Mutating a nanobody against YgaV

The target is the putative HTH-type transcriptional regulator YgaV from Alphaproteobacteria: MNTALAAKTRANKLRPDQLLEQQAREVSRLLSVLANENRLLIVCYLMMRSEMKVGELVDALHLSQSALSQHLTKLREEGLVEFRRESQTLHYKIADERVTKLVKVLKKLYCDDAI

The binder starts as this nanobody: DVQLVESGGGLVQAGGSLRLSCAASGFTISDNIVYWGRQAPGKGREWVSGILPLFGIGAYASSVKGRFTISRDNAKNTLYLQMNNLKPEDTALYYCAKLDIEGGQYYDYWGQGTQVTVSS

Co-folded model of the target and the binder:
């Protein structure tokens, strides 16, 4: 009884050093996904608009549909974007607010008053 | 609290120009996602123009690209939309909006809008 309870408790609660390693992996994964100019642009477009069709993103980024699809797949697999289907059209949006918070921090580090 | 007050609308002939303004209070335009939208009679809201986060350049709906120019004045906390070569199909209530994204959900704060009417 005590051994089984202790094992269950340990499974739900990480040691401080294990928690740090898990957090470092999560942050590193987020940064690695965003370390691509096209994926960063996709995120910025989706932050600016509530939803975008795949065709609108193709036009905005001047990418082939296959190249865009690969970037969207990587973003979706990491939980950063999601889509809804409307007939034969996919509508993408931001799914993880950590992305918007990171972009806001990056904005403060770089001047975005080009206009 | 958060307020967005649009102005500069009016009646104009096709081919004419108007400049819309959106005075913001309760938040700083440069620290937030803001955009111009419009709503024609009997239709849903349409995104028109915004400032691309991080990169700071204007982005436009295909229907207005090349004719409309978005800008802002951070000292006045005001967003602008210069509309040139106006067409009857540009007739709509134009509004500015502040967009928040929390928990994967989009939340908009809207101004009351300013009417733009383009006559042929």
């Amino acid at each position: 009884m005590n051994t089984a309870l202790a094992a269950k408790t340990r499974a739900n609660k990480l040691r401080p050093d294990q928690l740090l390693e898990q957090q470092a992996r999560e942050v590193s994964r987020l940064l690695s996904v965003l370390a691509n100019e096209n994926r960063l642009l996709i995120v910025c477009y989706l932050m600016m608009r509530s939803e975008m069709k795949v065709g609108e993103l193709v036009d905005a980024l001047h990418l082939s549909q296959s190249a865009l699809s690969q970037h969207l797949t990587k973003l979706r697999e990491e939980g950063l974007v999601e889509f809804r289907r409307e007939s034969q059209t996919l509508h993408y949006k931001i799914a993880d607010e950590r992305v918007t918070k990171l972009v806001k921090v990056l904005k403060k580090l770089y001047c975005d008053d080009a206009i | 609290d958060v307020q967005l007050v649009e102005s500069g609308g009016g009646l104009v002939q096709a081919g004419g120009s108007l400049r819309l303004s959106c005075a913001a209070s309760g938040f700083t335009i440069s620290d937030n996602i803001v955009y111009w939208g419009r709503q024609a009679p009997g239709k849903g809201r349409e995104w028109v123009s915004g400032i691309l986060p991080l990169f700071g350049i204007g982005a436009y709906a295909s229907s207005v690209k090349g004719r409309f120019t978005i800008s802002r004045d951070n000292a006045k906390n005001t967003l602008y939309l210069q509309m040139n070569n106006l067409k009857p199909e540009d007739t709509a209530l134009y509004y500015c909006a502040k967009l928040d994204i929390e928990g994967g959900q989009y939340y908009d704060y809207w101004g009351q809008g300013t009417q733009v009417t383009v006559s042929s």

The site on the target is mostly helical. One stretch presents Leu40, Leu41, Cys44, Tyr45, Met47 and Met48, and another runs from Ile94 past Thr100 and Lys107 into the tail. Residues are numbered sequentially along each chain, not by an antibody scheme. All structures and binding changes here are a model's predictions, not measurements.

Trial 1 is I51F, in CDR2. Per the model, binding moves neither up nor down relative to the starting design. Ile51 rests against target Ile115, whereas the phenylalanine only grazes that residue and Met48. Close contact with the end of the target's tail seems dispensable, and the starting design remains the running best.

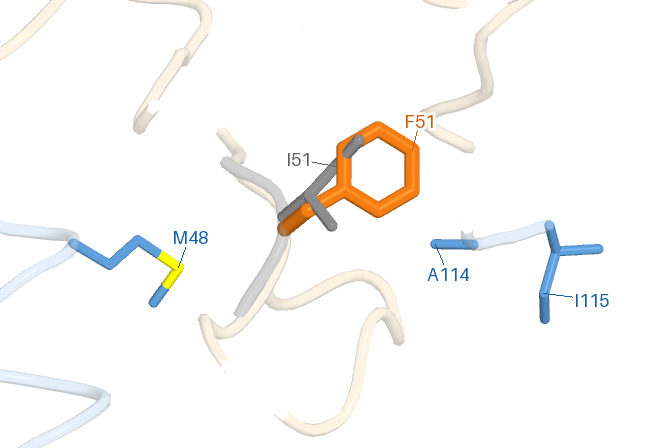
I51F, with the old side chain in gray, the new one in orange, and target Met48, Ala114 and Ile115 in blue. Dashes in these pictures mark polar contacts in a single prediction; some don't hold up in repeat predictions, and the text doesn't count them.

Trial 2 is P53M, also in CDR2. With it in place, predicted binding stays about level. Proline lies against target Cys44, Met47 and Met48, while methionine reaches Lys104 and Lys107 instead. One set of contacts apparently offsets the other, and Pro53 stays.

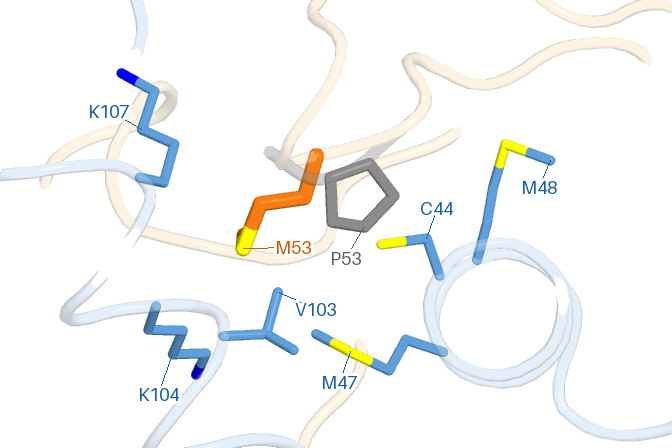
P53M among target Cys44, Met47, Met48, Lys104 and Lys107.

Trial 3 sets G104R, in CDR3, against the running best, and the predicted advantage goes to the variant. Glycine offers only a backbone hydrogen bond to target Lys93. Arginine forms a salt bridge with target Glu82 and touches Ala95, though it sits near the like charge of Lys93. Elsewhere, binder Ile101 gains a backbone hydrogen bond to target Lys104, while binder Gly103 and Tyr106 lose bonds. Having a side chain to engage this surface probably helps. G104R is carried forward.

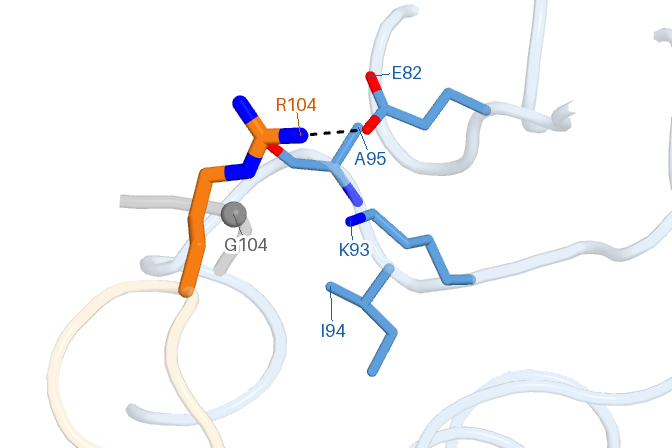
G104R beside target Glu82, Lys93 and Ala95.

Trial 4 is G50Y, in CDR2. Modelled binding moves sharply downward from the running best. Gly50 only brushes target Met48, and with tyrosine there the model cannot place the binder reliably. There is probably no room for a large ring.

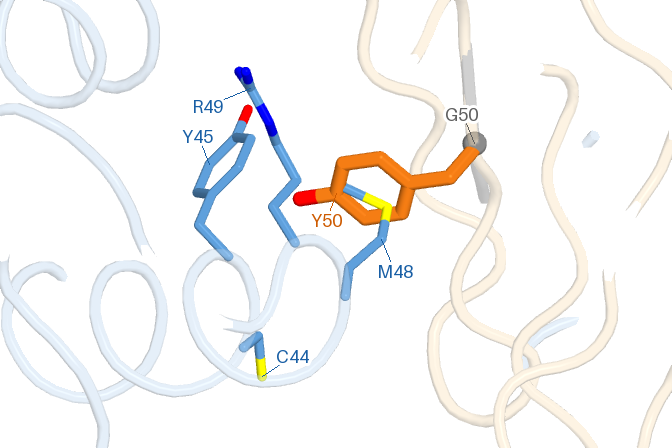
G50Y laid onto the earlier design's pose, near target Tyr45, Met48 and Arg49.

Trial 5 is L52I, in CDR2. With this mutation, predicted binding falls steeply. Leucine contacts target Cys44 and Tyr45, while isoleucine keeps Tyr45 but trades Cys44 for Met48. Binder Leu54 also loses target Tyr110, and hydrogen bonds from binder Leu54 and Arg72 to target Asp112 disappear. Branching nearer the backbone may shift the loop enough to loosen these contacts by the tail. Leu52 stays.

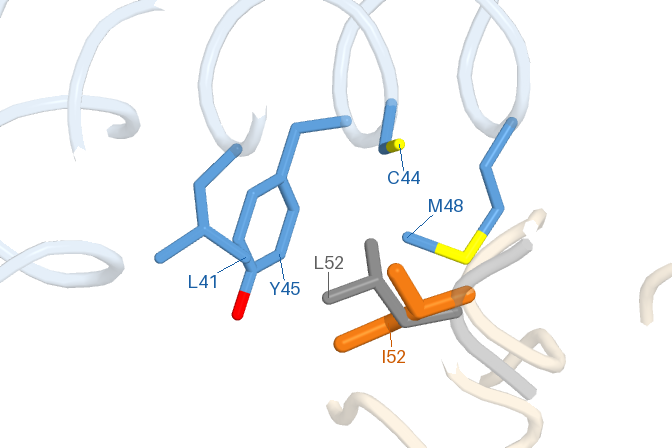
L52I against target Cys44, Tyr45 and Met48.

Trial 6 compares I101N, in CDR3, with the running best, which holds the computed advantage. Isoleucine lies against target Met47 and Thr100 and makes a backbone hydrogen bond to Lys104. Asparagine finds no stable partner, and the same Tyr110 and Asp112 contacts go. A polar amide is likely a poor match for the methionine's greasy side chain.

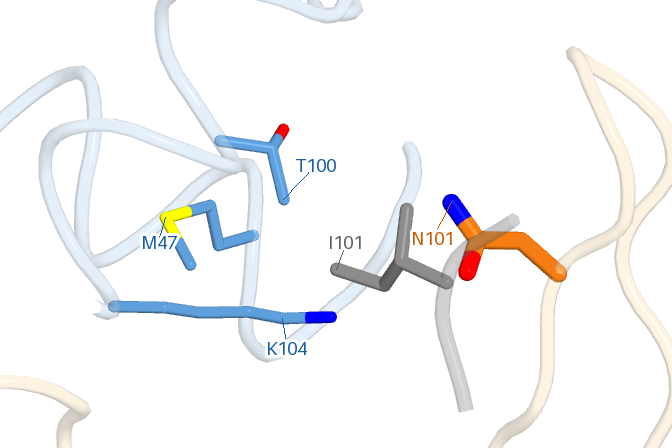
I101N near target Met47, Thr100 and Lys104.

Trial 7 is S30F, in CDR1. Per the model, binding moves downward, so Ser30 stays. Phenylalanine keeps serine's backbone hydrogen bond to target Lys107 and also leans on that lysine, so the local contacts do not explain the drop. The binder again loses those contacts with target Tyr110 and Asp112, which may contribute.

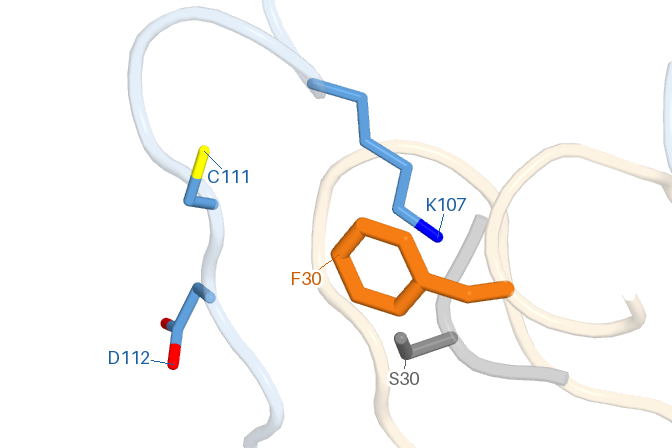
S30F beside target Lys107, Cys111 and Asp112.

Trial 8 is I101L. With leucine in place, predicted binding falls. It keeps target Thr100 and picks up Ile94, but gives up Met47 and the bond to Lys104, and the same contacts by the tail are lost. Taken with the asparagine result, this suggests that the position needs isoleucine's shape as well as its hydrophobicity. Ile101 stays.

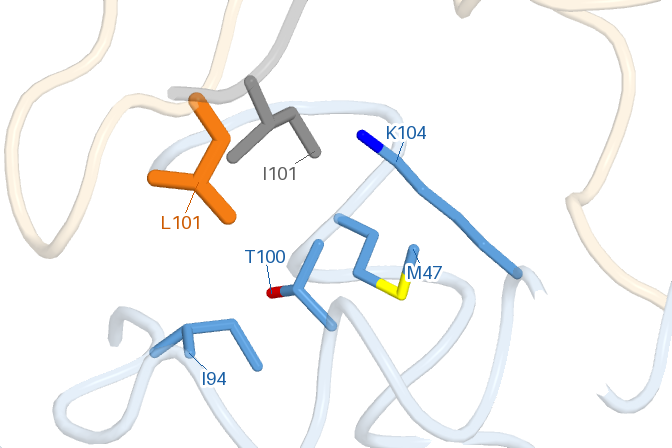
I101L among target Met47, Ile94, Thr100 and Lys104.

Trial 9 sets R104L against the running best, and the modelled advantage goes to the variant. The salt bridge to target Glu82 goes, but so does the like charge beside Lys93. Leucine spreads along target Ile94, Ala95, Asp96 and Glu97, and binder Gly103 gains a backbone hydrogen bond to target Thr100. Even charged residues offer nonpolar carbon to lie against, and a broad fit seems worth more here than an ion pair. R104L is carried forward.

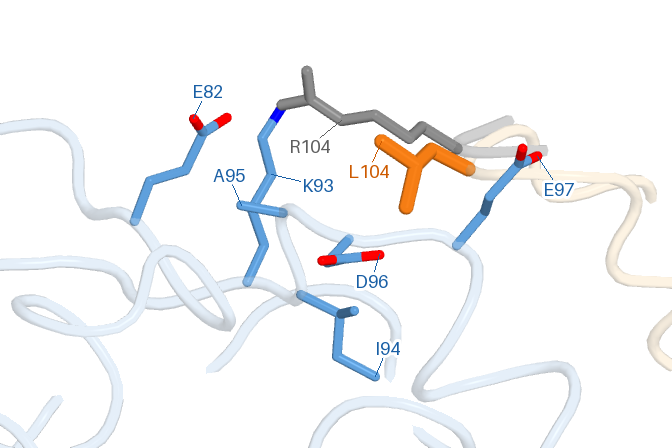
R104L with target Glu82 and the stretch from Lys93 to Glu97.

Trial 10 is L52F. Computed binding moves far downward from the running best. In place of leucine's fit against target Cys44 and Tyr45, the model finds no dependable arrangement of the complex. Since isoleucine also fares badly, this spot appears selective for shape, and Leu52 is retained.

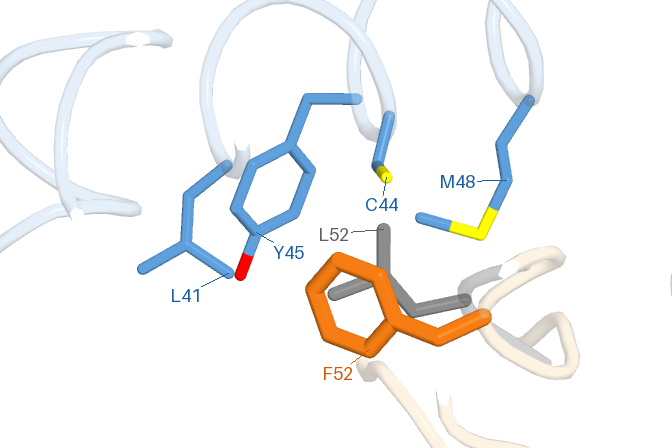
L52F near target Leu41, Cys44, Tyr45 and Met48.

Trial 11 is Y106H, in CDR3. With histidine in place, predicted binding stays roughly level. Tyrosine hydrogen-bonds to the backbone of target Leu46 and touches Met47 and Ser50. Histidine bonds to the Met47 backbone and keeps Ser50, so either polar ring seems able to serve. Tyr106 stays.

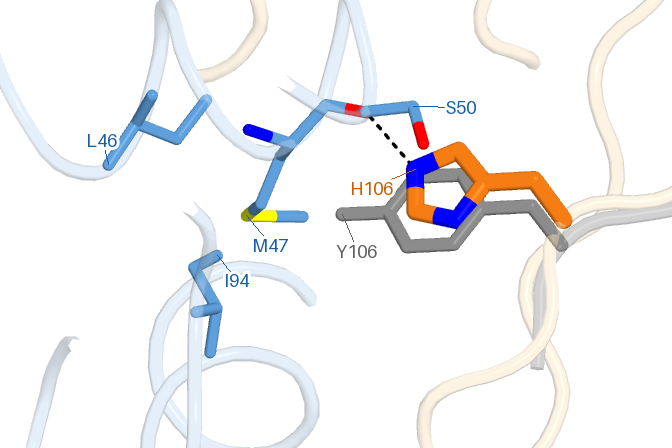
Y106H beside target Leu46, Met47 and Ser50.

Trial 12 compares L99V, in CDR3, with the running best, and the prediction favors the variant. Both side chains touch target Met48. Binder Ile33 gains contact with target Met47, while binder Gly103 loses its bond to target Thr100. The smaller valine may let its neighbors settle closer, though the contacts give no clear explanation. L99V is carried forward.

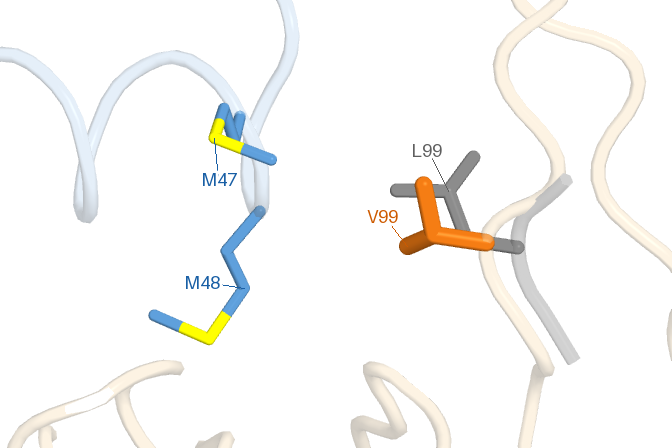
L99V next to target Met47 and Met48.

Trial 13 is L54D, in CDR2. Per the model, binding moves steeply downward. Leucine nestles among target Leu40, Cys44, Leu106 and Tyr110, with a backbone hydrogen bond to Asp112. The aspartate variant cannot be placed with confidence, plausibly because burying a charge in this nonpolar pocket is costly. Leu54 stays.

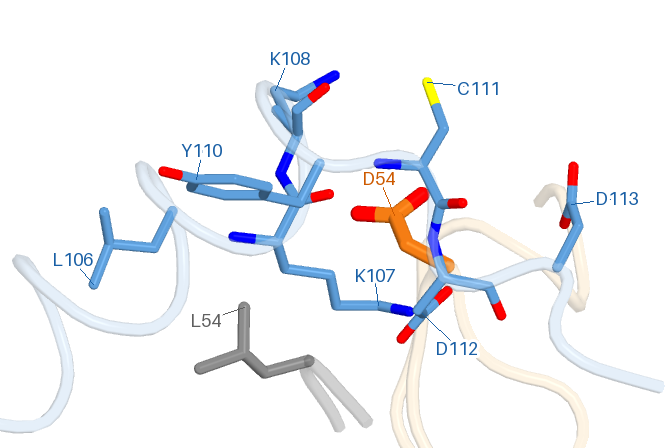
L54D laid onto the earlier design's pose, near target Leu106, Lys107, Tyr110 and Asp112.

Trial 14 is P53L. With this mutation, expected binding holds about level. Proline touches target Cys44, whereas leucine turns to Lys104 and Lys107, as methionine does. Hydrogen bonds from binder Asn74 to target Asp113 and from binder Tyr106 to the target Met47 backbone drop out at no evident net cost. The position looks tolerant, and Pro53 stays.

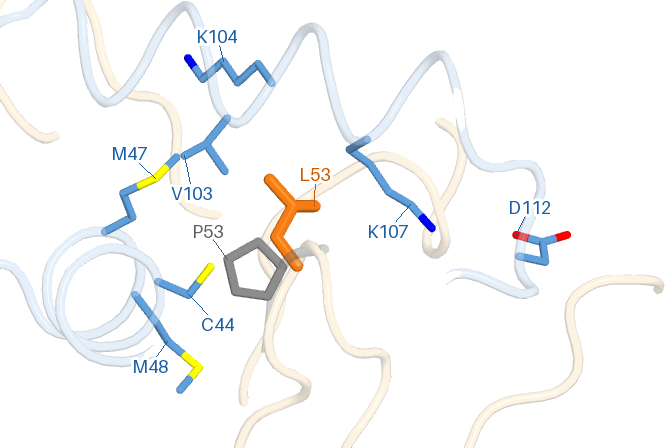
P53L among target Cys44, Lys104 and Lys107.

Trial 15 sets Y106H against a running best that now carries Val99, and the prediction is a near tie. Tyrosine here bonds to the backbones of target Leu46 and Met47. Histidine keeps the Met47 bond and the contact with Ser50, which suggests again that the Leu46 bond is optional. Tyr106 is retained.

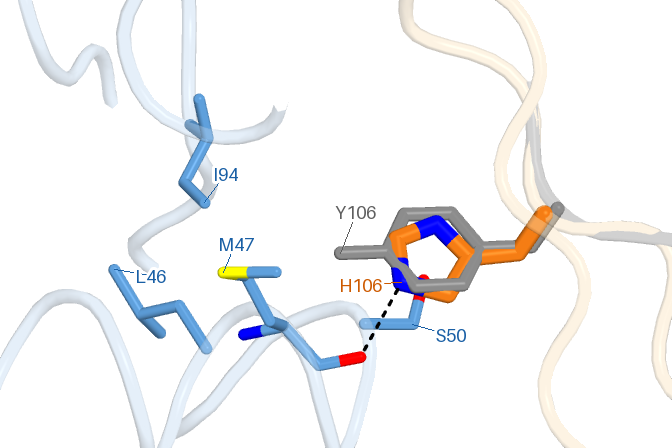
Y106H with target Leu46, Met47, Ser50 and Ile94.

Trial 16 is L54Y. Modelled binding moves downward from the running best. Tyrosine still reaches target Leu40, Leu106 and Tyr110 but loses Cys44 and the backbone bond to Asp112. A new hydrogen bond from binder Lys65 to target His62 does not make up the difference. The pocket seems to tolerate a ring better than a charge while preferring leucine, which stays.

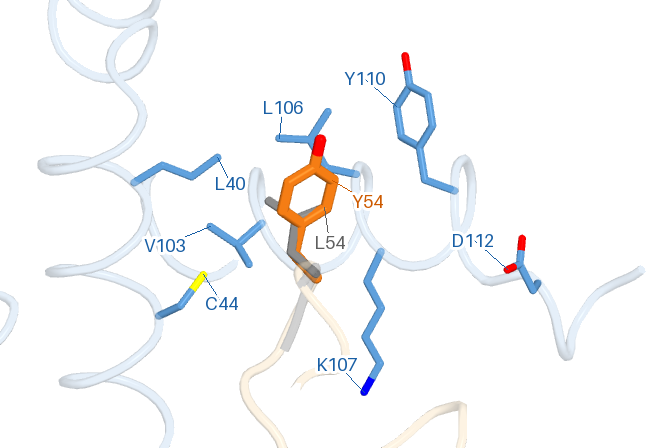
L54Y among target Leu40, Cys44, Leu106, Tyr110 and Asp112.

Trial 17 is F55W, in CDR2. With tryptophan in place, predicted binding stays about level. It keeps phenylalanine's contacts with target Leu40 and Leu41 but loses Cys44, while binder Leu54 gains target Val103 and Lys107. Either aromatic ring apparently covers these leucines well enough, and Phe55 stays.

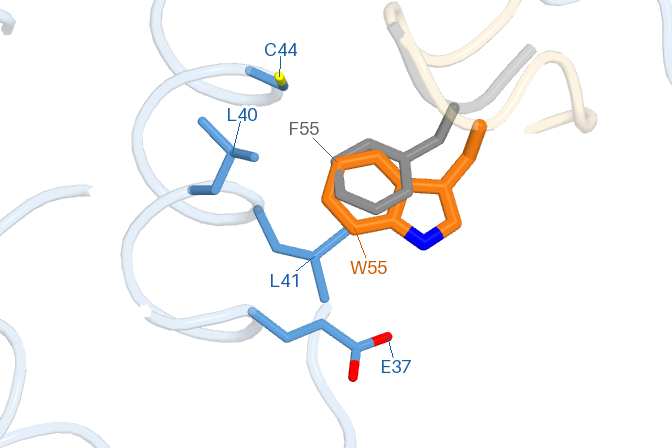
F55W beside target Glu37, Leu40, Leu41 and Cys44.

The overall best design carries L99V and G104L, the latter reached by way of arginine. The model is confident in its interface and predicts far better binding than for the start. Its sequence is: DVQLVESGGGLVQAGGSLRLSCAASGFTISDNIVYWGRQAPGKGREWVSGILPLFGIGAYASSVKGRFTISRDNAKNTLYLQMNNLKPEDTALYYCAKVDIEGLQYYDYWGQGTQVTVSS

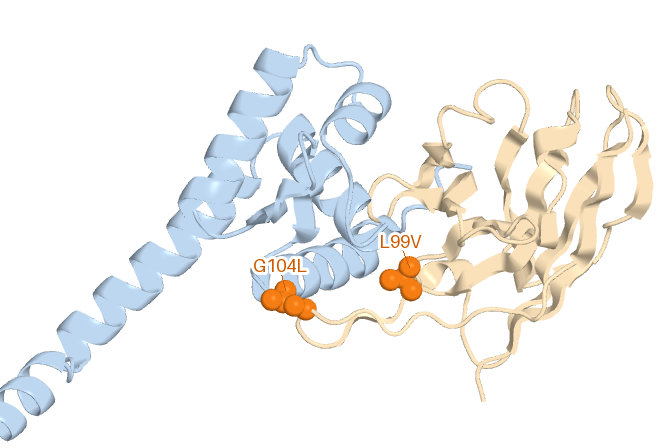
The final complex, with the target in pale blue, the binder in pale orange, and the changed side chains Val99 and Leu104 as orange spheres.

The predictions favor a closely fitted hydrophobic CDR2. Binder Leu52 lies on target Cys44 and Tyr45, binder Leu54 fills the pocket of target Leu40, Cys44, Leu106 and Tyr110, and phenylalanine or tryptophan at binder position 55 covers target Leu40 and Leu41. Binder positions 51 and 53 accept the nonpolar replacements tried.

In CDR3, they favor valine over leucine at 99 beside target Met48, isoleucine at 101 against target Met47 and Thr100, and leucine at 104 along target Ile94 to Glu97. Position 106 takes a hydrogen-bonding ring, either tyrosine or histidine. The framework adds contacts that no trial tests directly, with Trp47 on target Met48 and Arg49, and Arg72 and Asn74 at the target's acidic tail.

In the binder, the predictions argue against large rings at 30, 50 and 52, aspartate or tyrosine at 54, and a polar amide at 101. Even exchanging leucine and isoleucine at 52 or 101 lowers predicted binding, so at those positions shape appears to matter alongside hydrophobicity.